Editing an antibody Fv against a Bacteroidota aminotransferase

The starting design is an antibody Fv that sits with both VH and VL against an amino acid aminotransferase from Bacteroidota. Every structure and outcome here is a computed prediction, and none has been confirmed by experiment.

Target sequence: MKKLFILLCMTVSSFVASAQSANTFGKEINDKKAIEASALPAKMGDKTEMEAKVSGTVESVCQVKGCWMKVKLDNGETMRVMFKDYGFFVPKDIAGKTVVFEGEAQKKMVPVEHLQHYAKDAGQSKEEIAKITEPKQELTFIADGVLVK

Starting design: VH: DVQLQESGPSLVKPSQTLSLTCSVTGDSVDDGAWSWIRKFPGNRLEYMGFVYGDGDYSYNPSLKSRISITRDTSKNQYYLDLNSVTTEDTATYYCANSPTGYWGQGTLVTVSA VL: DIVLTQSPATLSVTPGNSVSLSCRASQSVKDHLHWYQQKSHESPRLLIKYAKERLSGIPSRFSGSGSGTDFTLSINSVETEDFGMYFCQQWYKRPRTFGGGTKLEIK

The predicted pose of the binder on its target:
């Protein structure tokens, strides 16, 4: 956030309240010392939880409220990034952009109900959702903050 | 604009269930985090719990066996049920949307014989 | 549960003077600490999120500092509209908890 022409005027009218932090959501973070998302599985190794700051390309975003995003990994794989306690959302139109996010990487068993909910949020058909019948161990990330580049 | 409004009885007898409704406009309860918070006489605040859109929830352990927070997405409402109330449950009850979000105006509930 | 201890319980100040309100956590909450203001007959108003991040529309005389277990809300040059209750709240671990509050009142 640089060179904003915020001179002289403090306005109380209806306006976009997030001008200074328009690219940052949740906790304000910077892009220093972020690891590439593709390196996260290897750095995590056998751990089931690991704190990290990560940079990656957004593949898709929840179209309901922007309450999760998928970030590209290697070989067409993605990682679901959730936001701590639904404390903030990201814009729904950031697919293809580079993001930095900070929080905790987790390997968790995701129950069928949650997988079906994610598929519904992604706009999948009832037929596609019905094919989700078993829980899945996934690499996921719980972010405290997101910076959109 | 998101708006939250509490409704329900202002007086409840001991041993009964306190049931409150939060009506939400400008946002959907189908997703996000939807909370109940209460303020006791003497200004002490207690976070009672919340429910998420993905089915996750969290209840304050002090209320665990007595509290239920549910929602009805077709009415865009969510609810508090607090069982077996005593006079110590007299408080102003607020519904709220996540830590940065919007609060209702609050509703005072008195528990008295 | 993470206990938040706020001090002092009451703080009397002449408008124009500066004050600091303390919130101490029983264990680290990192920076997951919010500050709320509540005036009589109003709902709480979020002032500072993540220990230090002032919300839009909050006067610059409010600032937050600290991390881990020790947090401070500072009000430079208190104004008459600032009197009321101030609460800290953590959401690092469930259940989310509030401090006992500091009443800021006119001296």
């Amino acid at each position: 956030m640089k060179k904003l022409f915020i001179l002289l005027c403090m306005t109380v009218s209806s306006f976009v309240a997030s001008a200074q932090s328009a690219n940052t959501f949740g906790k304000e973070i910077n892009d220093k010392k972020a690891i590439e998302a593709s390196a996260l599985p290897a750095k995590m190794g056998d751990k089931t939880e690991m704190e990290a700051k990560v940079s990656g390309t957004v593949e898709s975003v929840c179209q309901v409220k922007g309450c999760w995003m998928k970030v590209k990994l290697d070989n067409g794989e993605t990682m679901r990034v959730m936001f701590k306690d639904y404390g903030f959302f990201v814009p729904k139109d950031i697919a293809g952009k580079t993001v930095v996010f900070e929080g905790e990487a987790q390997k968790k068993m995701v129950p069928v109900e949650h997988l079906q909910h994610y598929a519904k949020d992604a706009g999948q058909s009832k037929e596609e959702i019905a094919k989700i019948t078993e829980p899945k161990q996934e690499l996921t990330f719980i972010a405290d903050g997101v910076l959109v580049k | 604009d998101v708006q939250l409004q509490e409704s329900g009885p202002s007086l409840v007898k001991p041993s009964q269930t306190l049931s409150l409704t939060c009506s939400v406009t400008g946002d959907s309860v189908d997703d996000g985090a939807w909370s109940w918070i209460r303020k006791f006489p003497g200004n002490r605040l207690e976070y009672m719990g919340f429910v998420y859109g993905d089915g996750d929830y969290s209840y304050n352990p002090s209320l665990k066996s007595r509290i239920s927070i549910t929602r009805d997405t077709s009415k865009n409402q969510y609810y508090l049920d607090l069982n077996s109330v005593t006079t110590e449950d007299t408080a102003t009850y607020y519904c709220a949307n996540s830590p940065t979000g919007y609060w209702g105006q609050g509703t005072l509930v008195t528990v008295s014989a | 549960d993470i206990v938040l201890t706020q001090s002092p319980a009451t703080l009397s100040v002449t408008p124009g003077n500066s004050v600091s309100l303390s919130c101490r956590a029983s264990q680290s909450v990192k920076d997951h600490l919010h500050w709320y203001q509540q005036k009589s007959h109003e709902s709480p108003r979020l002032l500072i999120k993540y220990a230090k991040e002032r919300l839009s529309g909050i006067p610059s005389r409010f600032s937050g500092s600290g991390s881990g277990t020790d947090f401070t809300l500072s009000i430079n040059s208190v104004e008459t509209e600032d009197f009321g209750m101030y609460f800290c709240q953590q959401w690092y671990k469930r259940p989310r908890t509030f401090g006992g509050g500091t009443k800021l009142e006119i001296k």

Numbering runs sequentially along each chain. Binder residues are labelled VH or VL, and unlabelled residues belong to the target.

The site is mostly loops. VH Asp27 forms a salt bridge with Lys65, VH Tyr52 rests on Tyr86, and VH Pro99 lies against Gly87. VL reaches from Gly26, Lys27 and Glu28, past the strand residues Glu51 and Asp144, to Lys84 and Asp85. Each step edits the best design so far, called the reference.

1. The edits are VH S28E and D30L with VL H32R and Y50E. VH Ser28 makes a backbone hydrogen bond to Lys65, while VH Asp30 has no stable contact. VL His32 touches Lys84 and bonds to Asp144, and VL Tyr50 covers Gly26 and Lys27. Following these edits, the binder is predicted to bind far more weakly, so the reference stays. The variant cannot be placed reliably on the target, which leaves the cause open.

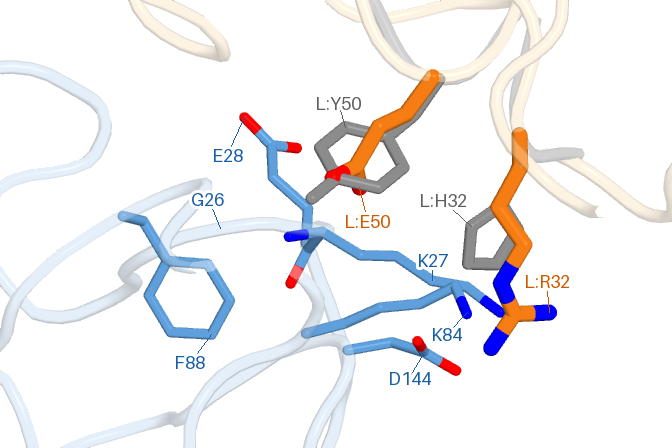
VL H32R and Y50E overlaid on the earlier pose near Gly26, Lys27, Lys84 and Asp144, with old side chains gray, new ones orange and target residues blue. Only one of the repeated predictions is pictured each time, with dashes for its possible hydrogen bonds; some don't hold up in repeat predictions, and the text doesn't count them.

2. This step pairs VH D31T with VL E53Q. VH Asp31 lies against Lys65, and VL Glu53 bonds to the backbone of Glu28, bringing two negative charges close. The predicted outcome for engagement is an improvement, and the variant becomes the reference. VH Thr31 keeps Lys65 and adds Val64 and Cys67, while VL Gln53 keeps the backbone bond without the charge. Better packing, less repulsion or both may be responsible.

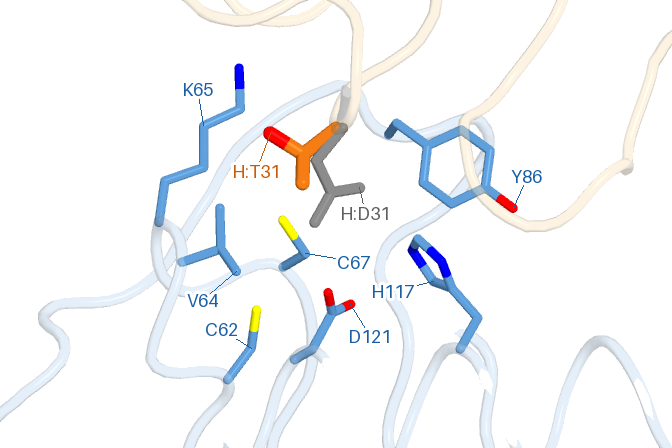
VH D31T beside target Val64, Lys65 and Cys67.

3. VH A33G, G53A and D54N arrive with VL R96Y. VH Ala33 grazes Asp85 and Tyr86, VH Gly53 bonds to His117, VH Asp54 contacts His114 and His117, and VL Arg96 forms a salt bridge with Asp85. What these edits do to modelled binding is strengthen it, and all are carried forward. VH Ala53 and VH Asn54 now lean on Tyr86, and VL Tyr96 hydrogen-bonds to Asp85. Closer packing around the Tyr86 ring is a plausible reason, though no edit is tested alone.

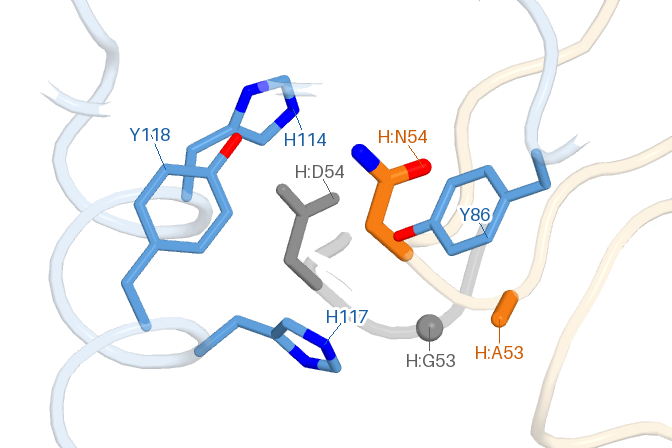
VH D54N and G53A with target Tyr86, His114 and His117.

4. The edits are all in VH: G32D, Y52T, N54Y and D56S. VH Tyr52 bonds to Asp85 and, like VH Asn54, rests on Tyr86. VH Gly32 skims Tyr86 and Phe89, and VH Asp56 just reaches His114. Against the target, the variant is predicted to perform far worse than the reference and is dropped. No dependable pose emerges, so disrupted packing around Tyr86 is only a guess.

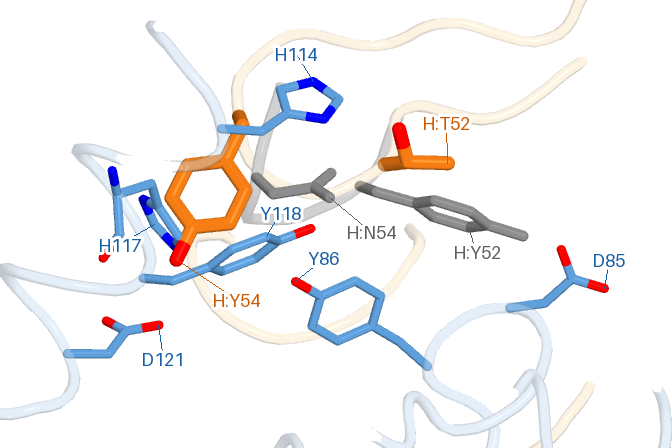
VH N54Y and Y52T overlaid on the earlier pose near target Asp85 and Tyr86.

5. VH Y52P joins VL K30R, Y50Q and Y96W. VH Tyr52 and VL Tyr96 both hydrogen-bond to Asp85, VL Lys30 pairs with Glu51, and VL Tyr50 covers Gly26 and Lys27. Following these edits, computed binding is far weaker, and the reference stands. The pose shifts, VL Arg30 pairs with Asp144, and VL Gln50 touches only Gly26. Neither VH Pro52 nor VL Trp96 bonds to Asp85, so losing the tyrosine hydroxyls may contribute.

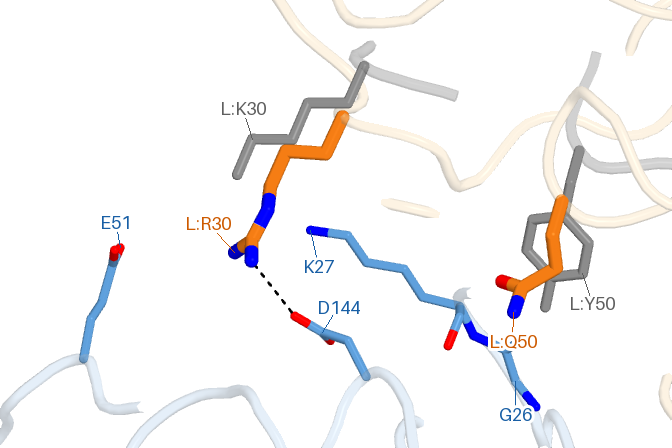
VL Y50Q and K30R with target Gly26, Lys27, Glu51 and Asp144.

6. This step makes VH T100G and VL R94K. VH Thr100 has no lasting contact, and VL Arg94 forms a salt bridge with Asp85. The outcome for modelled engagement is an improvement, and both edits are kept. VL Lys94 preserves the bridge, while VH Ser98 now meets Asp85 and bonds to its backbone. The flexible glycine may let that VH loop settle closer, but the lysine could also help.

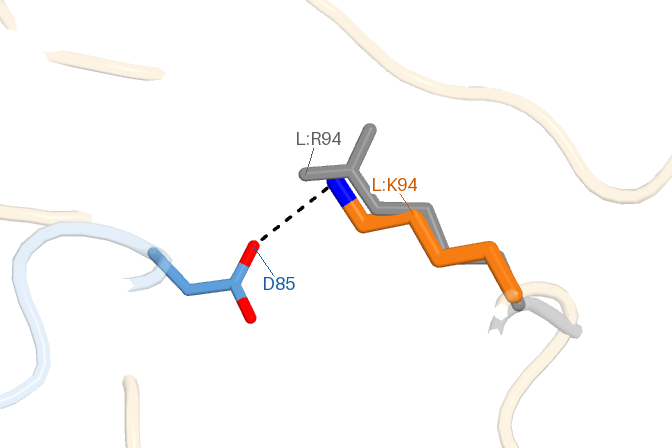
VL R94K beside target Asp85.

7. The edits are VH D56L and VL Y92Q. VH Asp56 rests on His114, and VL Tyr92 makes a backbone hydrogen bond to Lys84. Their predicted effect is to weaken binding greatly, so neither is kept. VH Leu56 still meets His114, but VL Gln92 only brushes Lys84. The binder shifts and loses bonds to Tyr86, His117 and Lys120, suggesting a disturbance that spreads beyond the edited positions.

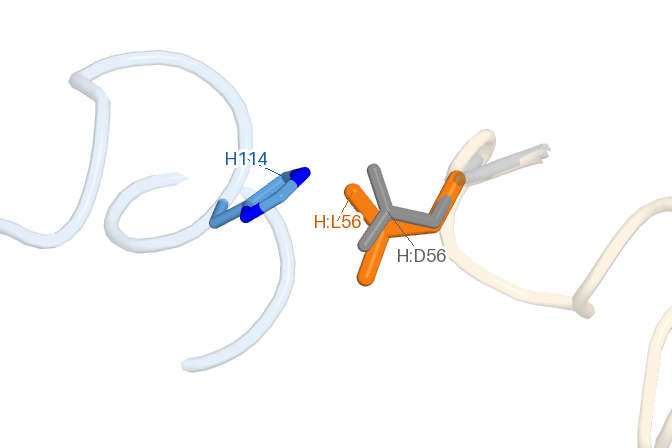
VH D56L beside target His114, with the old binder overlaid on the new pose.

8. VL Q53E comes with VL W91R. VL Gln53 bonds to the backbones of Gly26 and Glu28, and VL Trp91 contacts Lys84 and Asp85. The variant is predicted to perform about on par with the reference, which stays. VL Arg91 gains a salt bridge to Asp85 as VL Lys94 loses its own, and VL Glu53 again puts a negative charge near Glu28. Gains and losses may roughly cancel.

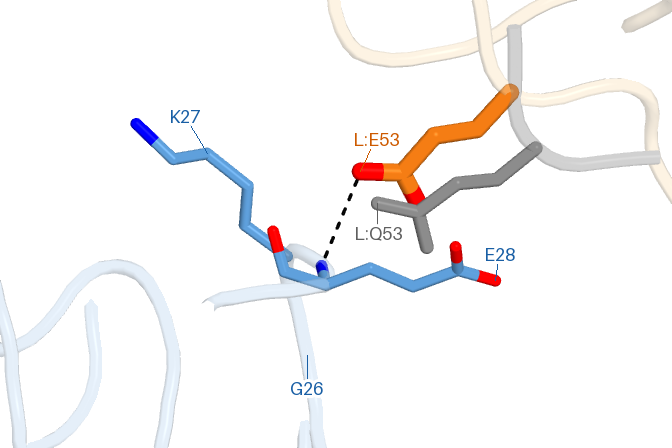
VL Q53E with target Gly26, Lys27 and Glu28.

9. This step combines VH G101I and VL W91S. VH Gly101 makes no stable contact, while VL Trp91 lies against and bonds to Lys84 and Asp85. Following the pair, the binder is expected to bind more strongly and becomes the reference. VL Ser91 and VL His32 gain hydrogen bonds to Lys84, and VL Tyr92 gains one to Glu51. The small serine may make room for this polar network. VH Ile101 has no steady partner, though an indirect effect remains possible.

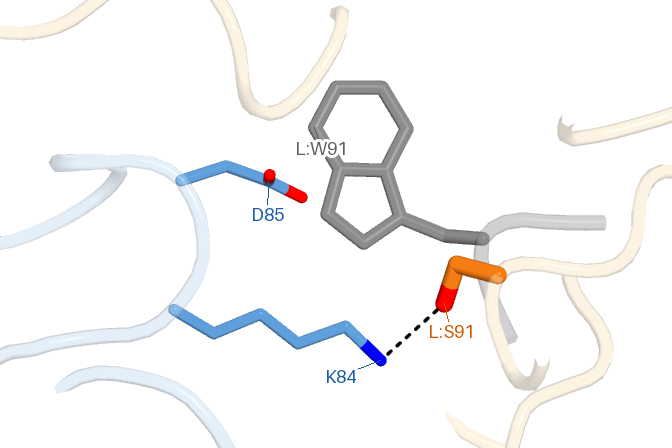
VL W91S with target Lys84 and Asp85.

10. The edits are VH Y52L and S98T. VH Tyr52 bonds to Asp85 and rests on Tyr86, and VH Ser98 bonds to the Asp85 backbone. The computed outcome for engagement is essentially no change, so the reference is retained. VH Leu52 keeps the packing without the hydrogen bond, and VH Thr98 keeps the backbone bond. This suggests that hydrophobic bulk does much of the work at VH position 52.

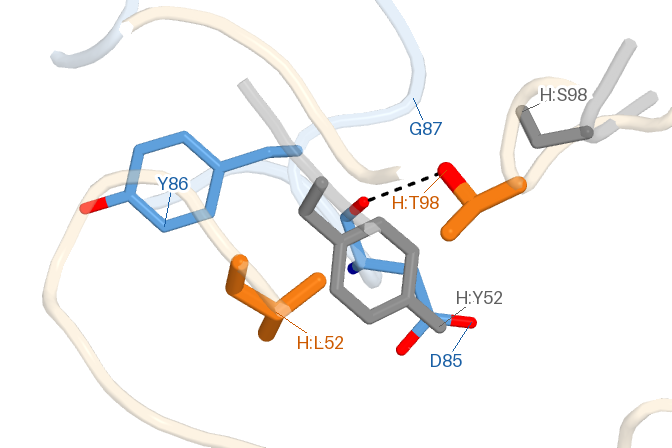
VH S98T and Y52L with target Asp85, Tyr86 and Gly87.

11. VH A53P and I101R accompany VL H32S and Y92K. VH Ala53 touches Tyr86, VH Ile101 has no regular contact, VL His32 bonds to Lys84 and Asp144, and VL Tyr92 bonds to Glu51. What they do to predicted binding is leave it about as is, and they are not adopted. VH Pro53 still meets Tyr86, while VL Ser32 only grazes Lys84. A new salt bridge from VL Lys92 to Glu51 may offset the lost histidine bonds.

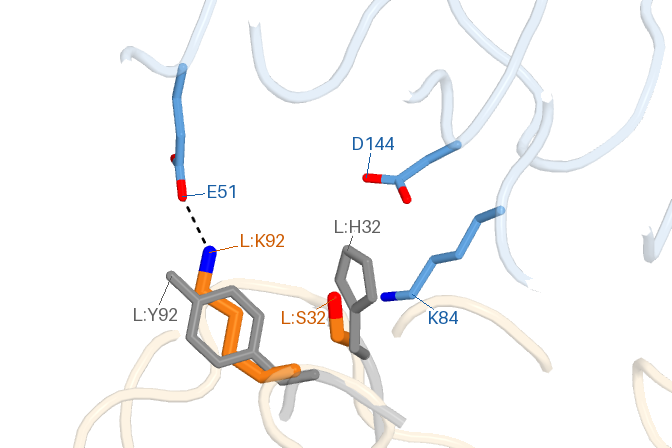
VL Y92K and H32S with target Glu51, Lys84 and Asp144.

12. VH S98G and VL Y92F each remove a hydroxyl. VH Ser98 bonds to the Asp85 backbone, and VL Tyr92 to Glu51. Against the target, the variant is modelled to perform worse than the reference and is set aside. VH Gly98 makes no steady contact, and VL Phe92 merely skims Lys84. The missing hydrogen bonds are the likely cost, though their shares cannot be separated.

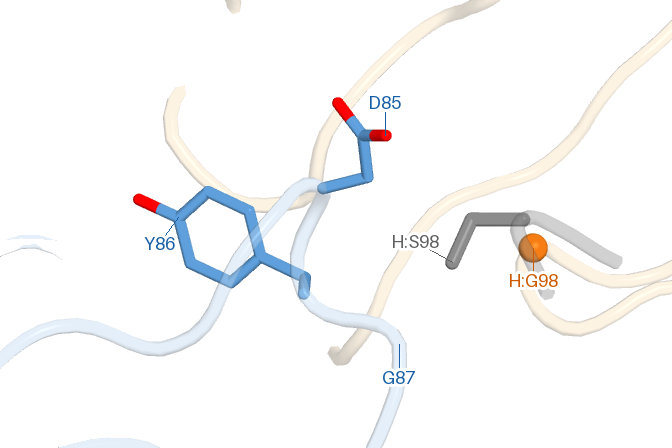
VH S98G with target Asp85, Tyr86 and Gly87.

13. The edits are VH N54S and S98G with VL K49M and Y50L. VH Asn54 bonds to Tyr86, VH Ser98 to the Asp85 backbone, and the framework residue VL Lys49 to the Gly26 backbone. VL Tyr50 lies against Lys27 and Asp144. Following these edits, predicted binding is far weaker, and the reference holds. In a shifted pose, VH Ser54 bonds to His114 instead, VH Gly98 and VL Met49 make little contact, and VL Leu50 keeps only Lys27. Losses on both chains probably add up.

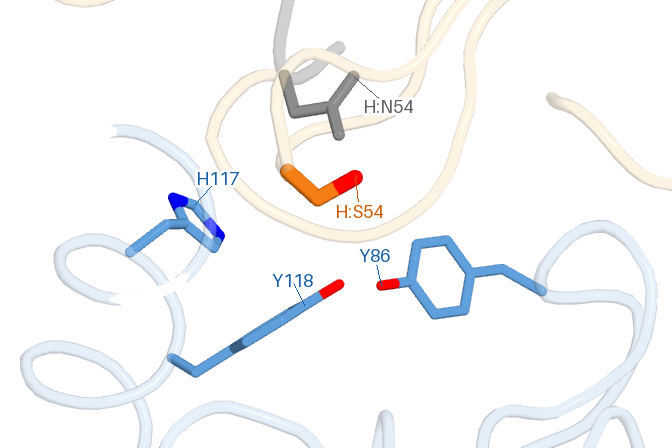
VH N54S with target Tyr86, His117 and Tyr118.

14. VH S98N is paired with VL Y50R. VH Ser98 holds the Asp85 backbone, and VL Tyr50 rests on Lys27 and Asp144. The expected outcome for engagement is a large loss, so both are discarded. No trustworthy pose is available to explain it. Arginine might repel Lys27, or asparagine might fit poorly where serine sits.

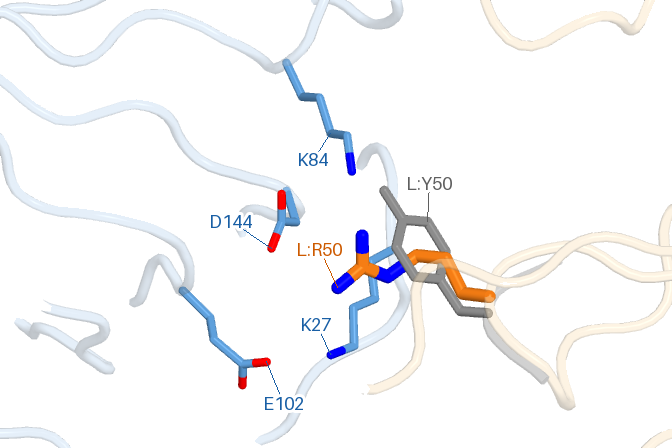
VL Y50R overlaid on the earlier pose near target Lys27, Lys84, Glu102 and Asp144.

15. The edits are VL Q53N and K94Y. VL Gln53 bonds to the Glu28 backbone, and VL Lys94 pairs with Asp85. What they do to computed binding is weaken it, and the reference stays. VL Asn53 keeps the Glu28 contacts, but VL Tyr94 finds no stable partner. The lost salt bridge may contribute, along with bonds to Lys84 and Glu51 that disappear nearby. Steps 8 and 10 lose that bridge at no clear cost, so it may not be the whole explanation.

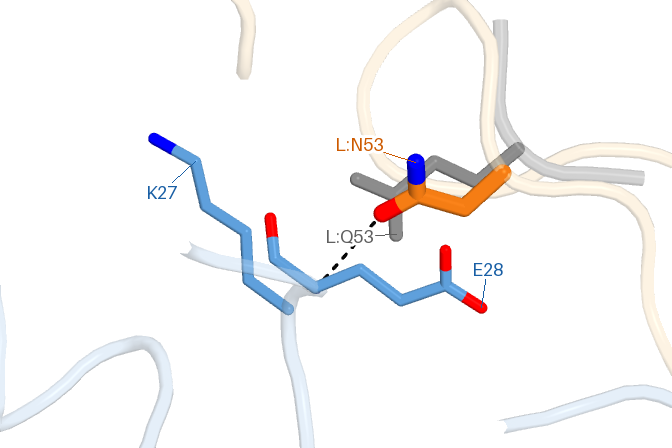
VL Q53N with target Lys27 and Glu28.

The best design overall comes from step 9 and is predicted to bind far better than the start. It carries VH D31T, A33G, G53A, D54N, T100G and G101I, with VL E53Q, W91S, R94K and R96Y.

Final design: VH: DVQLQESGPSLVKPSQTLSLTCSVTGDSVDTGGWSWIRKFPGNRLEYMGFVYANGDYSYNPSLKSRISITRDTSKNQYYLDLNSVTTEDTATYYCANSPGIYWGQGTLVTVSA VL: DIVLTQSPATLSVTPGNSVSLSCRASQSVKDHLHWYQQKSHESPRLLIKYAKQRLSGIPSRFSGSGSGTDFTLSINSVETEDFGMYFCQQSYKKPYTFGGGTKLEIK

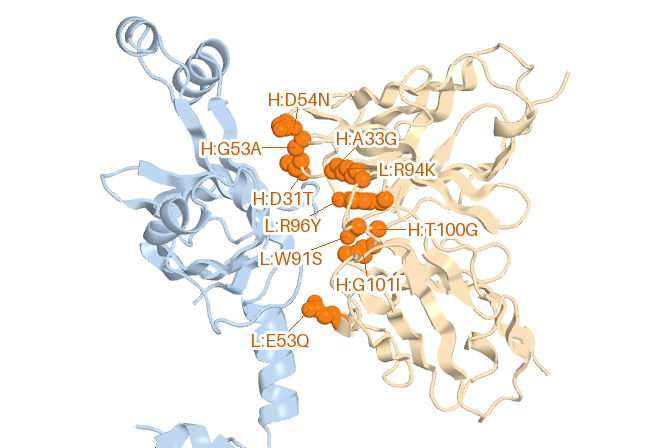
The whole final complex, with the target pale blue, the binder pale orange and side chains that differ from the start as orange spheres.

The predictions favor a binder that surrounds the target loop from Lys84 to Gly87, although grouped edits make each preference an inference. Asp85 suits a positive charge at VL 94, a tyrosine at VL 96 and a small hydroxyl side chain at VH 98. Tyr86 suits tyrosine or leucine at VH 52, a compact residue at VH 53 and asparagine at VH 54. Lys84 suits a small polar residue at VL 91.

Around that core, they favor threonine at VH 31 against Lys65, a neutral amide at VL 53 beside Glu28, and tyrosine or lysine at VL 92 to reach Glu51. They argue against stripping hydrogen-bonding groups from VH 98 and VL 92 together, and against replacing VL Tyr50 beside Lys27. Every variant without that tyrosine is predicted to bind far more weakly, though each carries other edits too.